The target is a UspA domain-containing protein from a Nitrososphaeraceae archaeon.

Target sequence: MLHRDEIKYKKRLSRILTALDGSEQSMRAVDLAISIARKHDAELVALYVFFSQLGYAYSSYLSKVEDSPSIAAIVDSAKQEASHWFEAINKKIANSDKNEHHIRLKSEVIVTSTSVPAAIIDYASKNRVNLIVIGTRGRSGIKKVLLGSVAQEVIRESRCPVLVAK

Starting minibinder sequence: DDDDDDDAYLRIIIKDDDDFPRIAKVSIDVDGDGEPDVYMYLEFDDDDVREFIFRADPDGTIEEKIADAVEFVFDYYADLIVDDD

The two are predicted to dock like this:
């Protein structure tokens, strides 16, 4: 029984995913994910899901979209923003390296045309993620909105535990 | 805070969530002030309310204290999750 808990617990928490959107709440979720990953010697996945409707055909039909940004340019802009967040995460890990165990960080950008929470859940399932750490978009001054729609859907559909940072 | 004692207490409350059927909501309060700092959600339908209180390390960061609480929750549920399957 005790042997089961020790071995299974460490093996169960071997990969932690944190989803980013550049908000302060998502960066607080990152800090939390770093501390948990360090404690459990787990790999940390920092995931940015870029939503692109691919609705340019519809826009072109309804208006003259001669100056519409190309999808490639939008993707490049999203990757550029994510690069800044990933660099900040690497600095957080390096600055807090008080322990001998370094965190293995994997930085991912994926594009979805359907659903951000579905992309997060699908990635977690396919990549053997044991814990999802996400922020909430709610403000403390507005008690009615505690969880954003992404967090709610991830909680509802995830097969692994979900930790929500405030 | 209001106490002359330097000790801080970590509180974990586990109960059913009204908005998510078959999901336990874990409230983690690292300074014992009654306002949870994070919530953890996991698939488990248990009608019982559980409360755990631990002495927190005053030298730890908030994130480190939450990581300790997460470890406890995973350990607490390890036996139950395995038995369900």
């Amino acid at each position: 029984m005790l042997h089961r808990d020790e071995i299974k617990y460490k093996k169960r928490l071997s990969r932690i995913l944190t989803a980013l959107d550049g908000s302060e709440q998502s960066m607080r979720a990152v800090d939390l994910a770093i501390s948990i990953a360090r404690k459990h010697d787990a790999e940390l996945v920092a995931l940015y899901v870029f939503f692109s409707q691919l609705g340019y055909a519809y826009s072109s039909y309804l208006s003259k979209v001669e100056d519409s940004p190309s999808i490639a340019a939008i993707v490049d802009s999203a990757k550029q923003e994510a690069s800044h967040w990933f660099e900040a995460i690497n600095k957080k890990i390096a600055n807090s390296d008080k322990n001998e165990h370094h965190i293995r960080l994997k930085s991912e950008v994926i594009v979805t045309s359907t659903s951000v929470p579905a992309a997060i859940i699908d990635y977690a399932s396919k990549n053997r993620v044991n814990l999802i750490v996400i922020g909430t978009r709610g403000r403390s001054g507005i008690k009615k909105v505690l969880l954003g729609s992404v967090a709610q859907e991830v909680i509802r559909e995830s097969r692994c535990p979900v930790l929500v940072a405030k | 805070d209001d106490d002359d004692d330097d000790d801080a207490y970590l509180r974990i409350i586990i109960k059913d969530d009204d908005d998510f059927p078959r999901i336990a909501k874990v409230s983690i309060d690292v300074d014992g002030d009654g306002e949870p700092d994070v919530y953890m959600y996991l698939e488990f339908d248990d009608d019982d309310v559980r409360e755990f209180i631990f002495r927190a390390d005053p030298d730890g960061t908030i994130e480190e204290k939450i990581a300790d609480a997460v470890e406890f929750v995973f350990d607490y549920y390890a036996d139950l999750i395995v038995d369900d399957d």

Every structure and every effect on binding here is a computational prediction, not a measurement.

## Design 1: A67P/F74S

In the binder's second helix, Ala67 rests against target Ser35 and Ile36, and Phe74 against target Leu13, Leu131 and Pro161. How would binding shift with A67P/F74S?

It is predicted to weaken, so the starting sequence remains the baseline. Pro67 keeps alanine's partners and adds target Lys39 and His40, but Ser74 only grazes target Arg12 and Leu13. Proline may strain the helix, and serine gives up hydrophobic contact; either could be responsible.

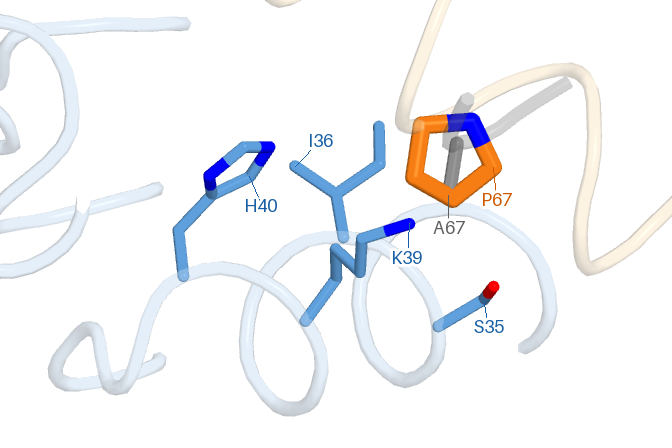
A67P beside target Ser35, Ile36, Lys39 and His40, with the old side chain gray, the new one orange and target residues blue. Each close-up shows one of several predicted models, with close polar atoms joined by dashes; the text follows the consensus of the predictions, so the two can differ.

## Design 2: M40F

Met40, on the binder's third strand, lies against target Pro161 and Leu163. Which binds more strongly, M40F or the baseline?

The baseline, by a wide predicted margin. Phe40 adds target Leu131 and Val162 to those contacts, but the binder shifts position. The rigid ring probably cannot fit where flexible methionine does.

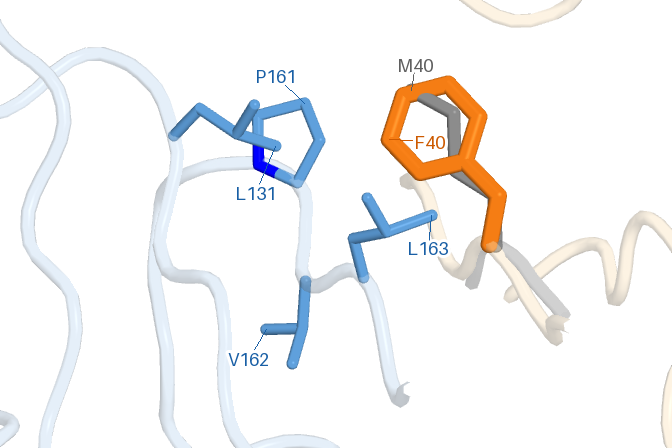
M40F with target Leu131, Pro161, Val162 and Leu163.

## Design 3: P36V/E64L

The backbone of binder loop residue Pro36 hydrogen-bonds to target Lys166, while Glu64 in the binder's helix brushes target Ser35. Is P36V/E64L worth making?

Not for binding, as no change is expected. Val36 retains the backbone bond, which needs no particular side chain, and Leu64 finds no lasting partner. The baseline stays.

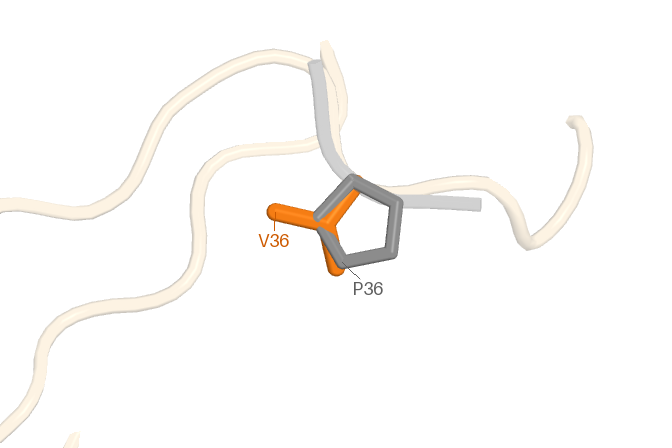
P36V, with no target residue near enough to draw.

## Design 4: A67Q/D75F

On the binder's helix, Ala67 meets target Ser35 and Ile36, while Asp75 has no consistent contact. Is A67Q/D75F tolerated without loss of affinity?

No, a large loss is predicted. Gln67 hydrogen-bonds to target Ser35 and touches Lys39 but leaves Ile36, and Phe75 reaches target His40. Binder Ile23 and Glu63 lose touch with target Ile155 and Leu32, respectively. Added bulk may push the helix out of place, though neither swap is tested alone.

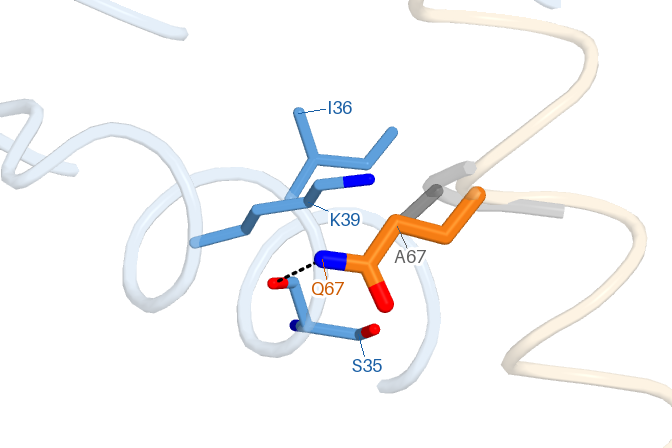
A67Q with target Ser35, Ile36 and Lys39.

## Design 5: Y41V

On the binder's strand, Tyr41 pairs its backbone with target Val162 and leans on target Ile155 and Val164. What would you anticipate from Y41V?

A steep decline in predicted binding. The binder can no longer be placed reliably on the target, so there are no new contacts to read. Valine suits strands, but is probably too short to cover this hydrophobic patch.

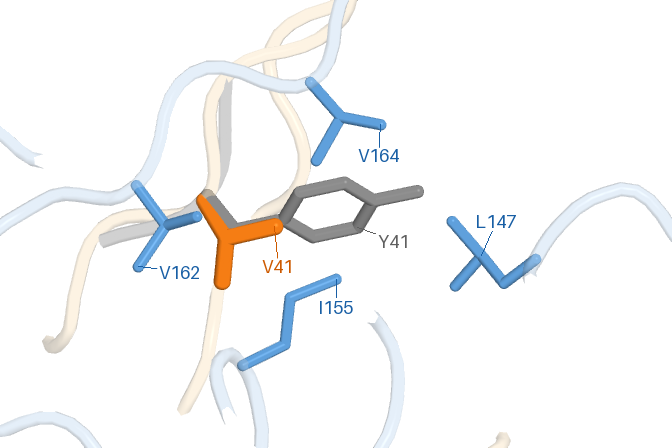
Y41V with target Leu147, Ile155, Val162 and Val164.

## Design 6: V38A

Val38, on the same binder strand, contacts target Leu163. How would binding respond to V38A?

It is predicted to strengthen, and V38A enters the baseline. Ala38 only skims target Leu163, Val164 and Lys166, so the contacts do not explain the gain. Perhaps a smaller side chain lets the strand settle more comfortably.

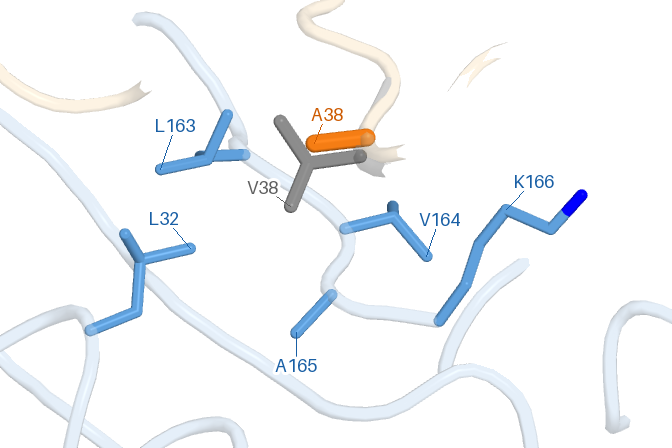
V38A with target Leu32, Leu163, Val164, Ala165 and Lys166.

## Design 7: E71N/V82Y

Glu71 in the binder's helix touches target His40 and forms a salt bridge with target Lys39; binder loop residue Val82 has no regular partner. Which ranks higher, E71N/V82Y or the baseline?

Neither; their predicted binding is similar, and the baseline stands. Asn71 keeps only the His40 contact, and the Tyr82 backbone bonds to target Arg4, which loses its salt bridge to binder Asp79. The Glu71 charge pair may be dispensable.

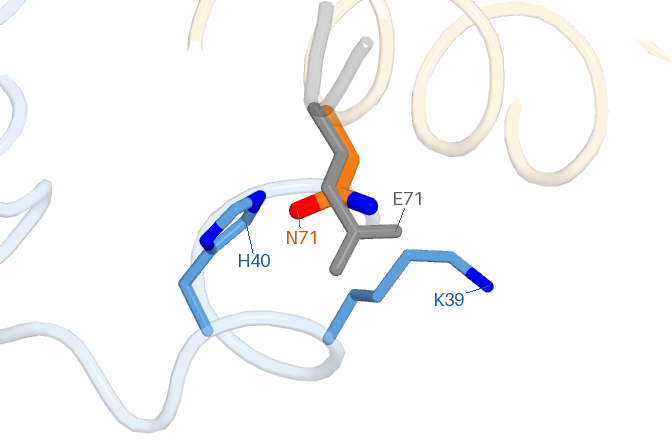
E71N with target Lys39 and His40.

## Design 8: V70F/F74K

In the binder's helix, Val70 touches target Ile36 and Leu163, and Phe74 covers target Leu13, Leu131 and Pro161. Would V70F/F74K pay off?

Probably not; binding is predicted to fall sharply. The binder moves, with Phe70 against target Leu13, Ile36 and Leu131, and Lys74 beside target His40. Crowding at 70, a charge unsuited to the hydrophobic patch at 74, or both may be to blame.

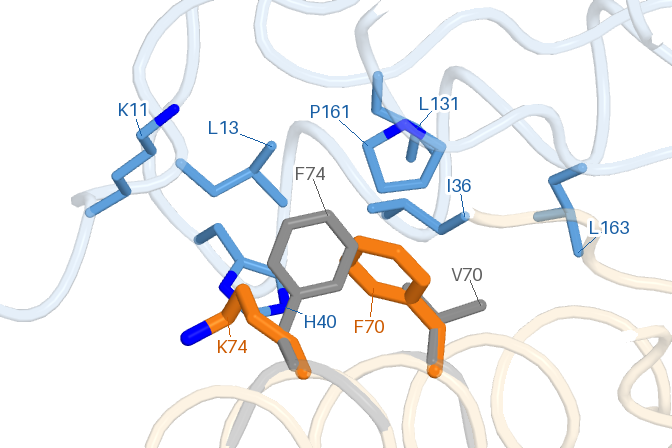
V70F/F74K with target Lys11, Leu13, Ile36, His40, Leu131, Pro161 and Leu163.

## Design 9: Y39I

Binder strand residue Tyr39 pairs backbone to backbone with target Val164 and touches target Lys166. Can the binder take Y39I without losing affinity?

Yes, predicted affinity is about unchanged, though the swap is not adopted here. Ile39 preserves the pairing, while target Lys166 loses its contacts with this position and binder Pro36. The backbone seems to matter more than the ring.

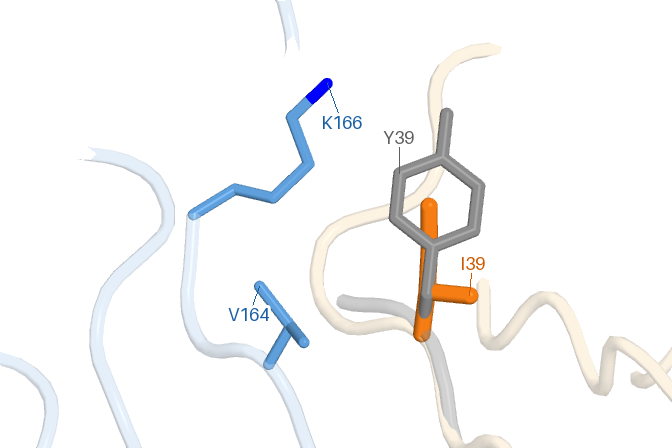
Y39I with target Val164 and Lys166.

## Design 10: Y39I/E43S

Binder Tyr39 still meets target Val164 and Lys166, while Glu43, in the loop after the strand, has no stable contact. What would you expect from Y39I/E43S?

An improvement in predicted binding, so both swaps join V38A in the baseline. Ile39 keeps the strand pairing, and Ser43 nestles against target Arg159 and hydrogen-bonds to its backbone. Binder Asp85 also gains a salt bridge to target Arg128. Since Y39I alone changes little, the short, hydrogen-bonding serine is the likely source, though it is never tested without Ile39.

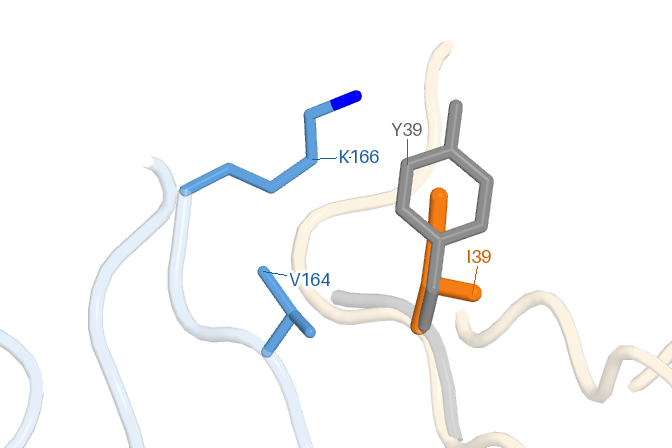
The Y39I swap of this pair, with target Val164 and Lys166.

## Design 11: E71R

Binder Glu71 sits against target His40 and pairs its charge with target Lys39. How would binding shift with the charge reversal E71R?

It is expected to stay about level, leaving the baseline as it is. Arg71 gives up the salt bridge and lies against target Tyr9 and His40. Exposed salt bridges often contribute little, which may be the case here.

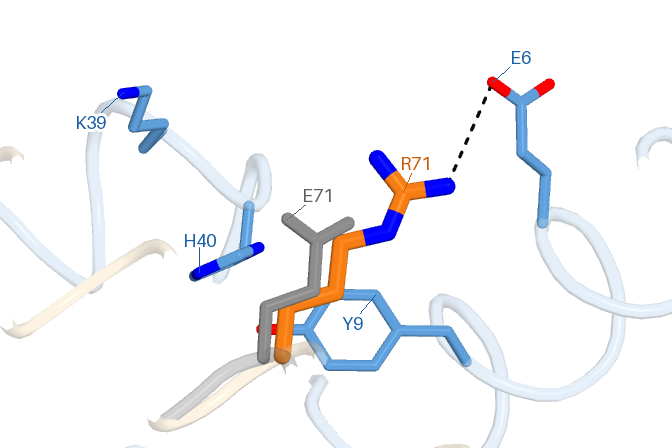
E71R with target Glu6, Tyr9, Lys39 and His40.

## Design 12: Y41N/I66V

Binder Tyr41 covers target Ile155 and Val164, and Ile66 in the binder's helix touches target Leu32. How does Y41N/I66V rank against the baseline?

The baseline is predicted to bind far more strongly. Val66 still reaches Leu32. Asn41 keeps Ile155 and the backbone bond to target Val162 but loses Val164, and binder Phe20 parts from target Leu147 and Gln152. The swaps are not separated, but the Y41V result makes the missing ring the likelier cause.

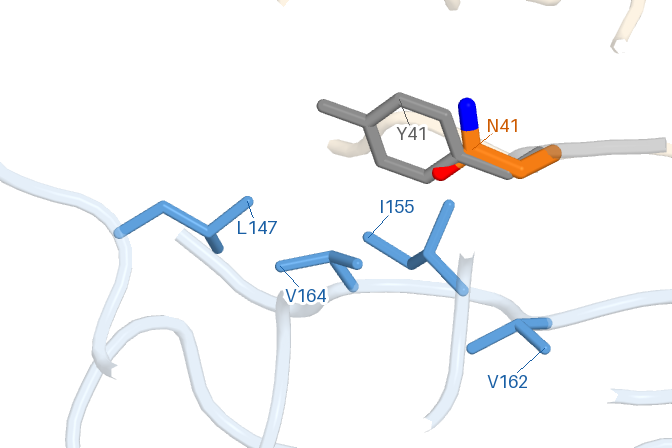
Y41N with target Leu147, Ile155, Val162 and Val164.

## Design 13: L80E

Leu80, late in the binder's helix, makes no sustained contact with the target. Is L80E worthwhile?

Not for binding; no change is predicted, and it is left out. Glu80 also stays clear of the target, which probably explains the indifference. Binder Asp85 loses its salt bridge to target Arg128 at no evident cost.

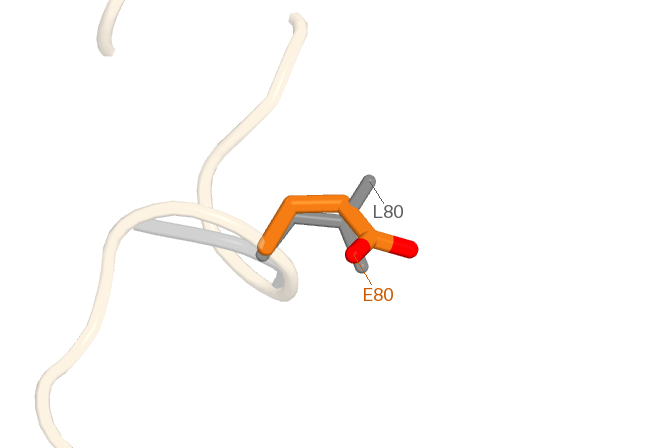
L80E, with no target residue close enough to show.

## Design 14: E71S

Binder Glu71 again starts against target Lys39 and His40. Does affinity survive E71S?

Yes, modelled affinity holds about steady, and the baseline is unchanged. Ser71 touches Lys39 and hydrogen-bonds to His40. Together with the asparagine and arginine results, this suggests that the position accepts polar side chains of varied size and charge.

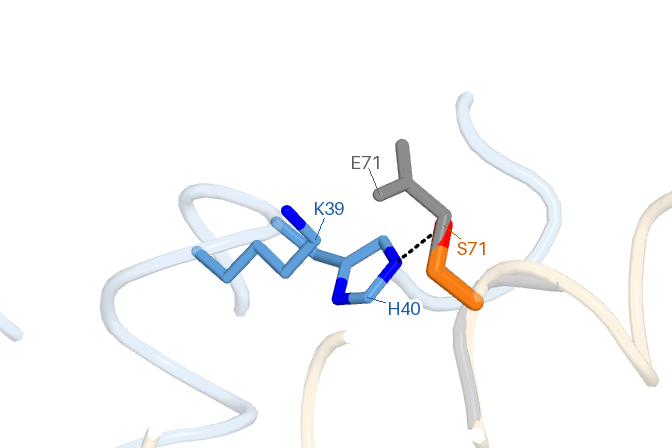
E71S with target Lys39 and His40.

## Design 15: D68E/F74Y

On the binder's helix, Asp68 forms a salt bridge with target Lys39, and Phe74 contacts target Arg12, Leu13, Leu131 and Pro161. What would you anticipate from D68E/F74Y?

Essentially no change in predicted binding, so neither swap is kept. Glu68 hardly reaches Lys39. Tyr74 retains the hydrophobic contacts and adds hydrogen bonds to target Arg12 and the backbone of target Asn130. Keeping an aromatic ring probably preserves what matters.

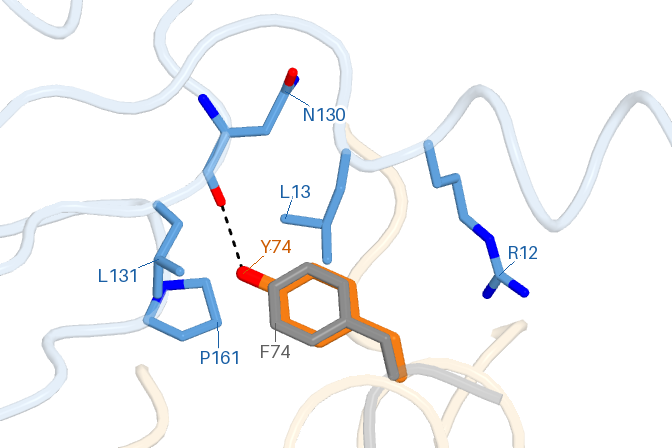
F74Y with target Arg12, Leu13, Asn130, Leu131 and Pro161.

## Design 16: L42K/A78L

Binder loop residue Leu42 rests on target Pro161, and Ala78 in the binder's helix on target Tyr9. What would L42K/A78L do to binding?

It is predicted to weaken it. Lys42 still touches Pro161, and Leu78 switches to target Arg12, but binder Ser43 loses its hold on target Arg159. A positive charge near that arginine might unsettle the loop, although the bulkier Leu78 could also contribute.

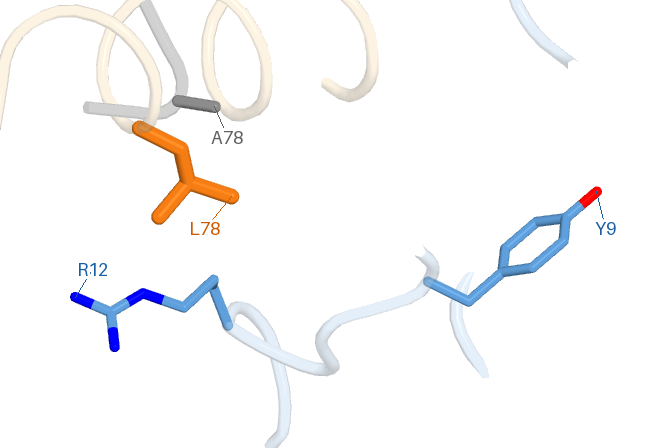
A78L with target Tyr9 and Arg12.

## Design 17: P21N/F74Y

Binder loop residue Pro21 has no persistent partner, while binder Phe74 sits among target Arg12, Leu13, Leu131 and Pro161. Which binds more strongly, P21N/F74Y or the baseline?

They look equivalent in the predictions, so the baseline stays. Asn21 remains unengaged. Tyr74 keeps the ring's contacts and again bonds to target Arg12 and Asn130. Those bonds may simply replace ones made with water.

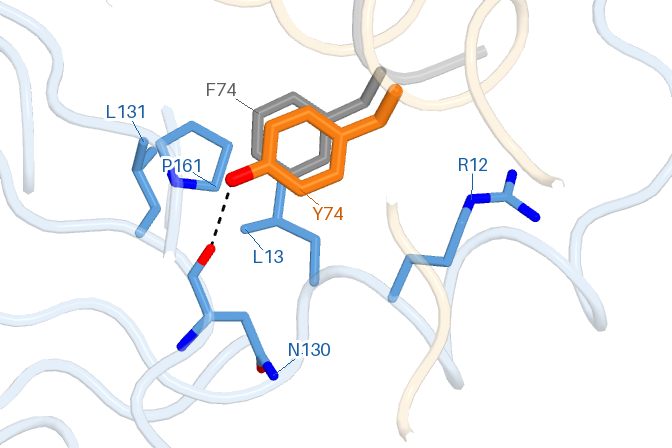
F74Y among target Arg12, Leu13, Asn130, Leu131 and Pro161.

## Design 18: V82E

Val82, in the binder's tail, has no settled contact with the target. Is V82E worth adopting?

Not for binding, which is expected to stay much the same. Glu82 touches target Arg12 without forming a salt bridge, and a contact from a presumably mobile tail may add little.

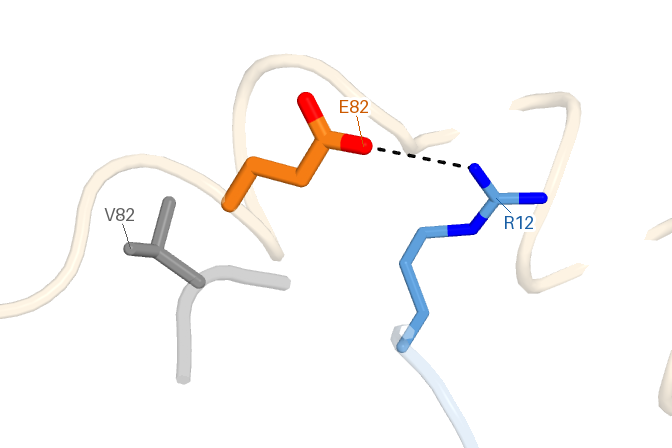
V82E with target Arg12.

## What the target wants

The best design overall is design 10, carrying V38A/Y39I/E43S. It is predicted to bind far better than the start, with a confidently modelled interface.

Final sequence: DDDDDDDAYLRIIIKDDDDFPRIAKVSIDVDGDGEPDAIMYLSFDDDDVREFIFRADPDGTIEEKIADAVEFVFDYYADLIVDDD

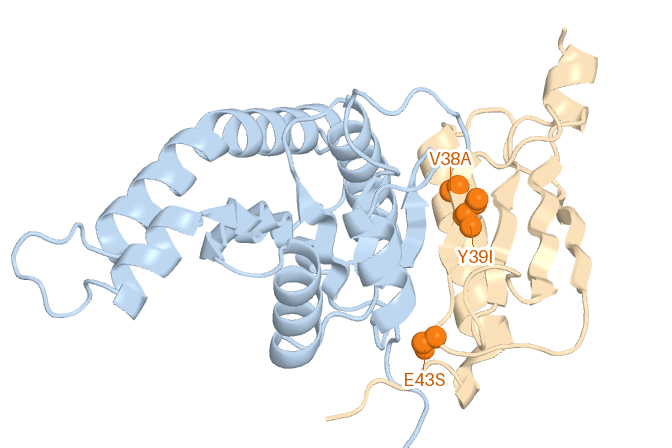
The final complex, with the target pale blue, the binder pale orange and the side chains changed by V38A/Y39I/E43S as orange spheres.

The predictions favor a binder strand whose backbone at positions 39 and 41 pairs with target Val164 and Val162. Along it they prefer small alanine at 38, flexible methionine at 40 and tyrosine at 41, which shares target Ile155 with binder Phe20. Position 39 accepts tyrosine or isoleucine. In the following binder loop, they favor Leu42 against target Pro161 and Ser43 bonded to the backbone of target Arg159.

On the binder's helix, they favor compact Ala67 and Val70, with phenylalanine or tyrosine at 74 covering target Leu13, Leu131 and Pro161. Position 71 accepts varied polar residues, and the swaps tried at 21, 36, 64, 68, 80 and 82 make little predicted difference.

The clearest things to avoid are phenylalanine at binder position 40 and loss of the ring at 41. Paired swaps also warn, less directly, against proline or glutamine at 67, added bulk at 70, 75 or 78, lysine at 42, and serine or lysine at 74. Across these predictions, a side chain's fit appears to matter more than how many target residues it touches.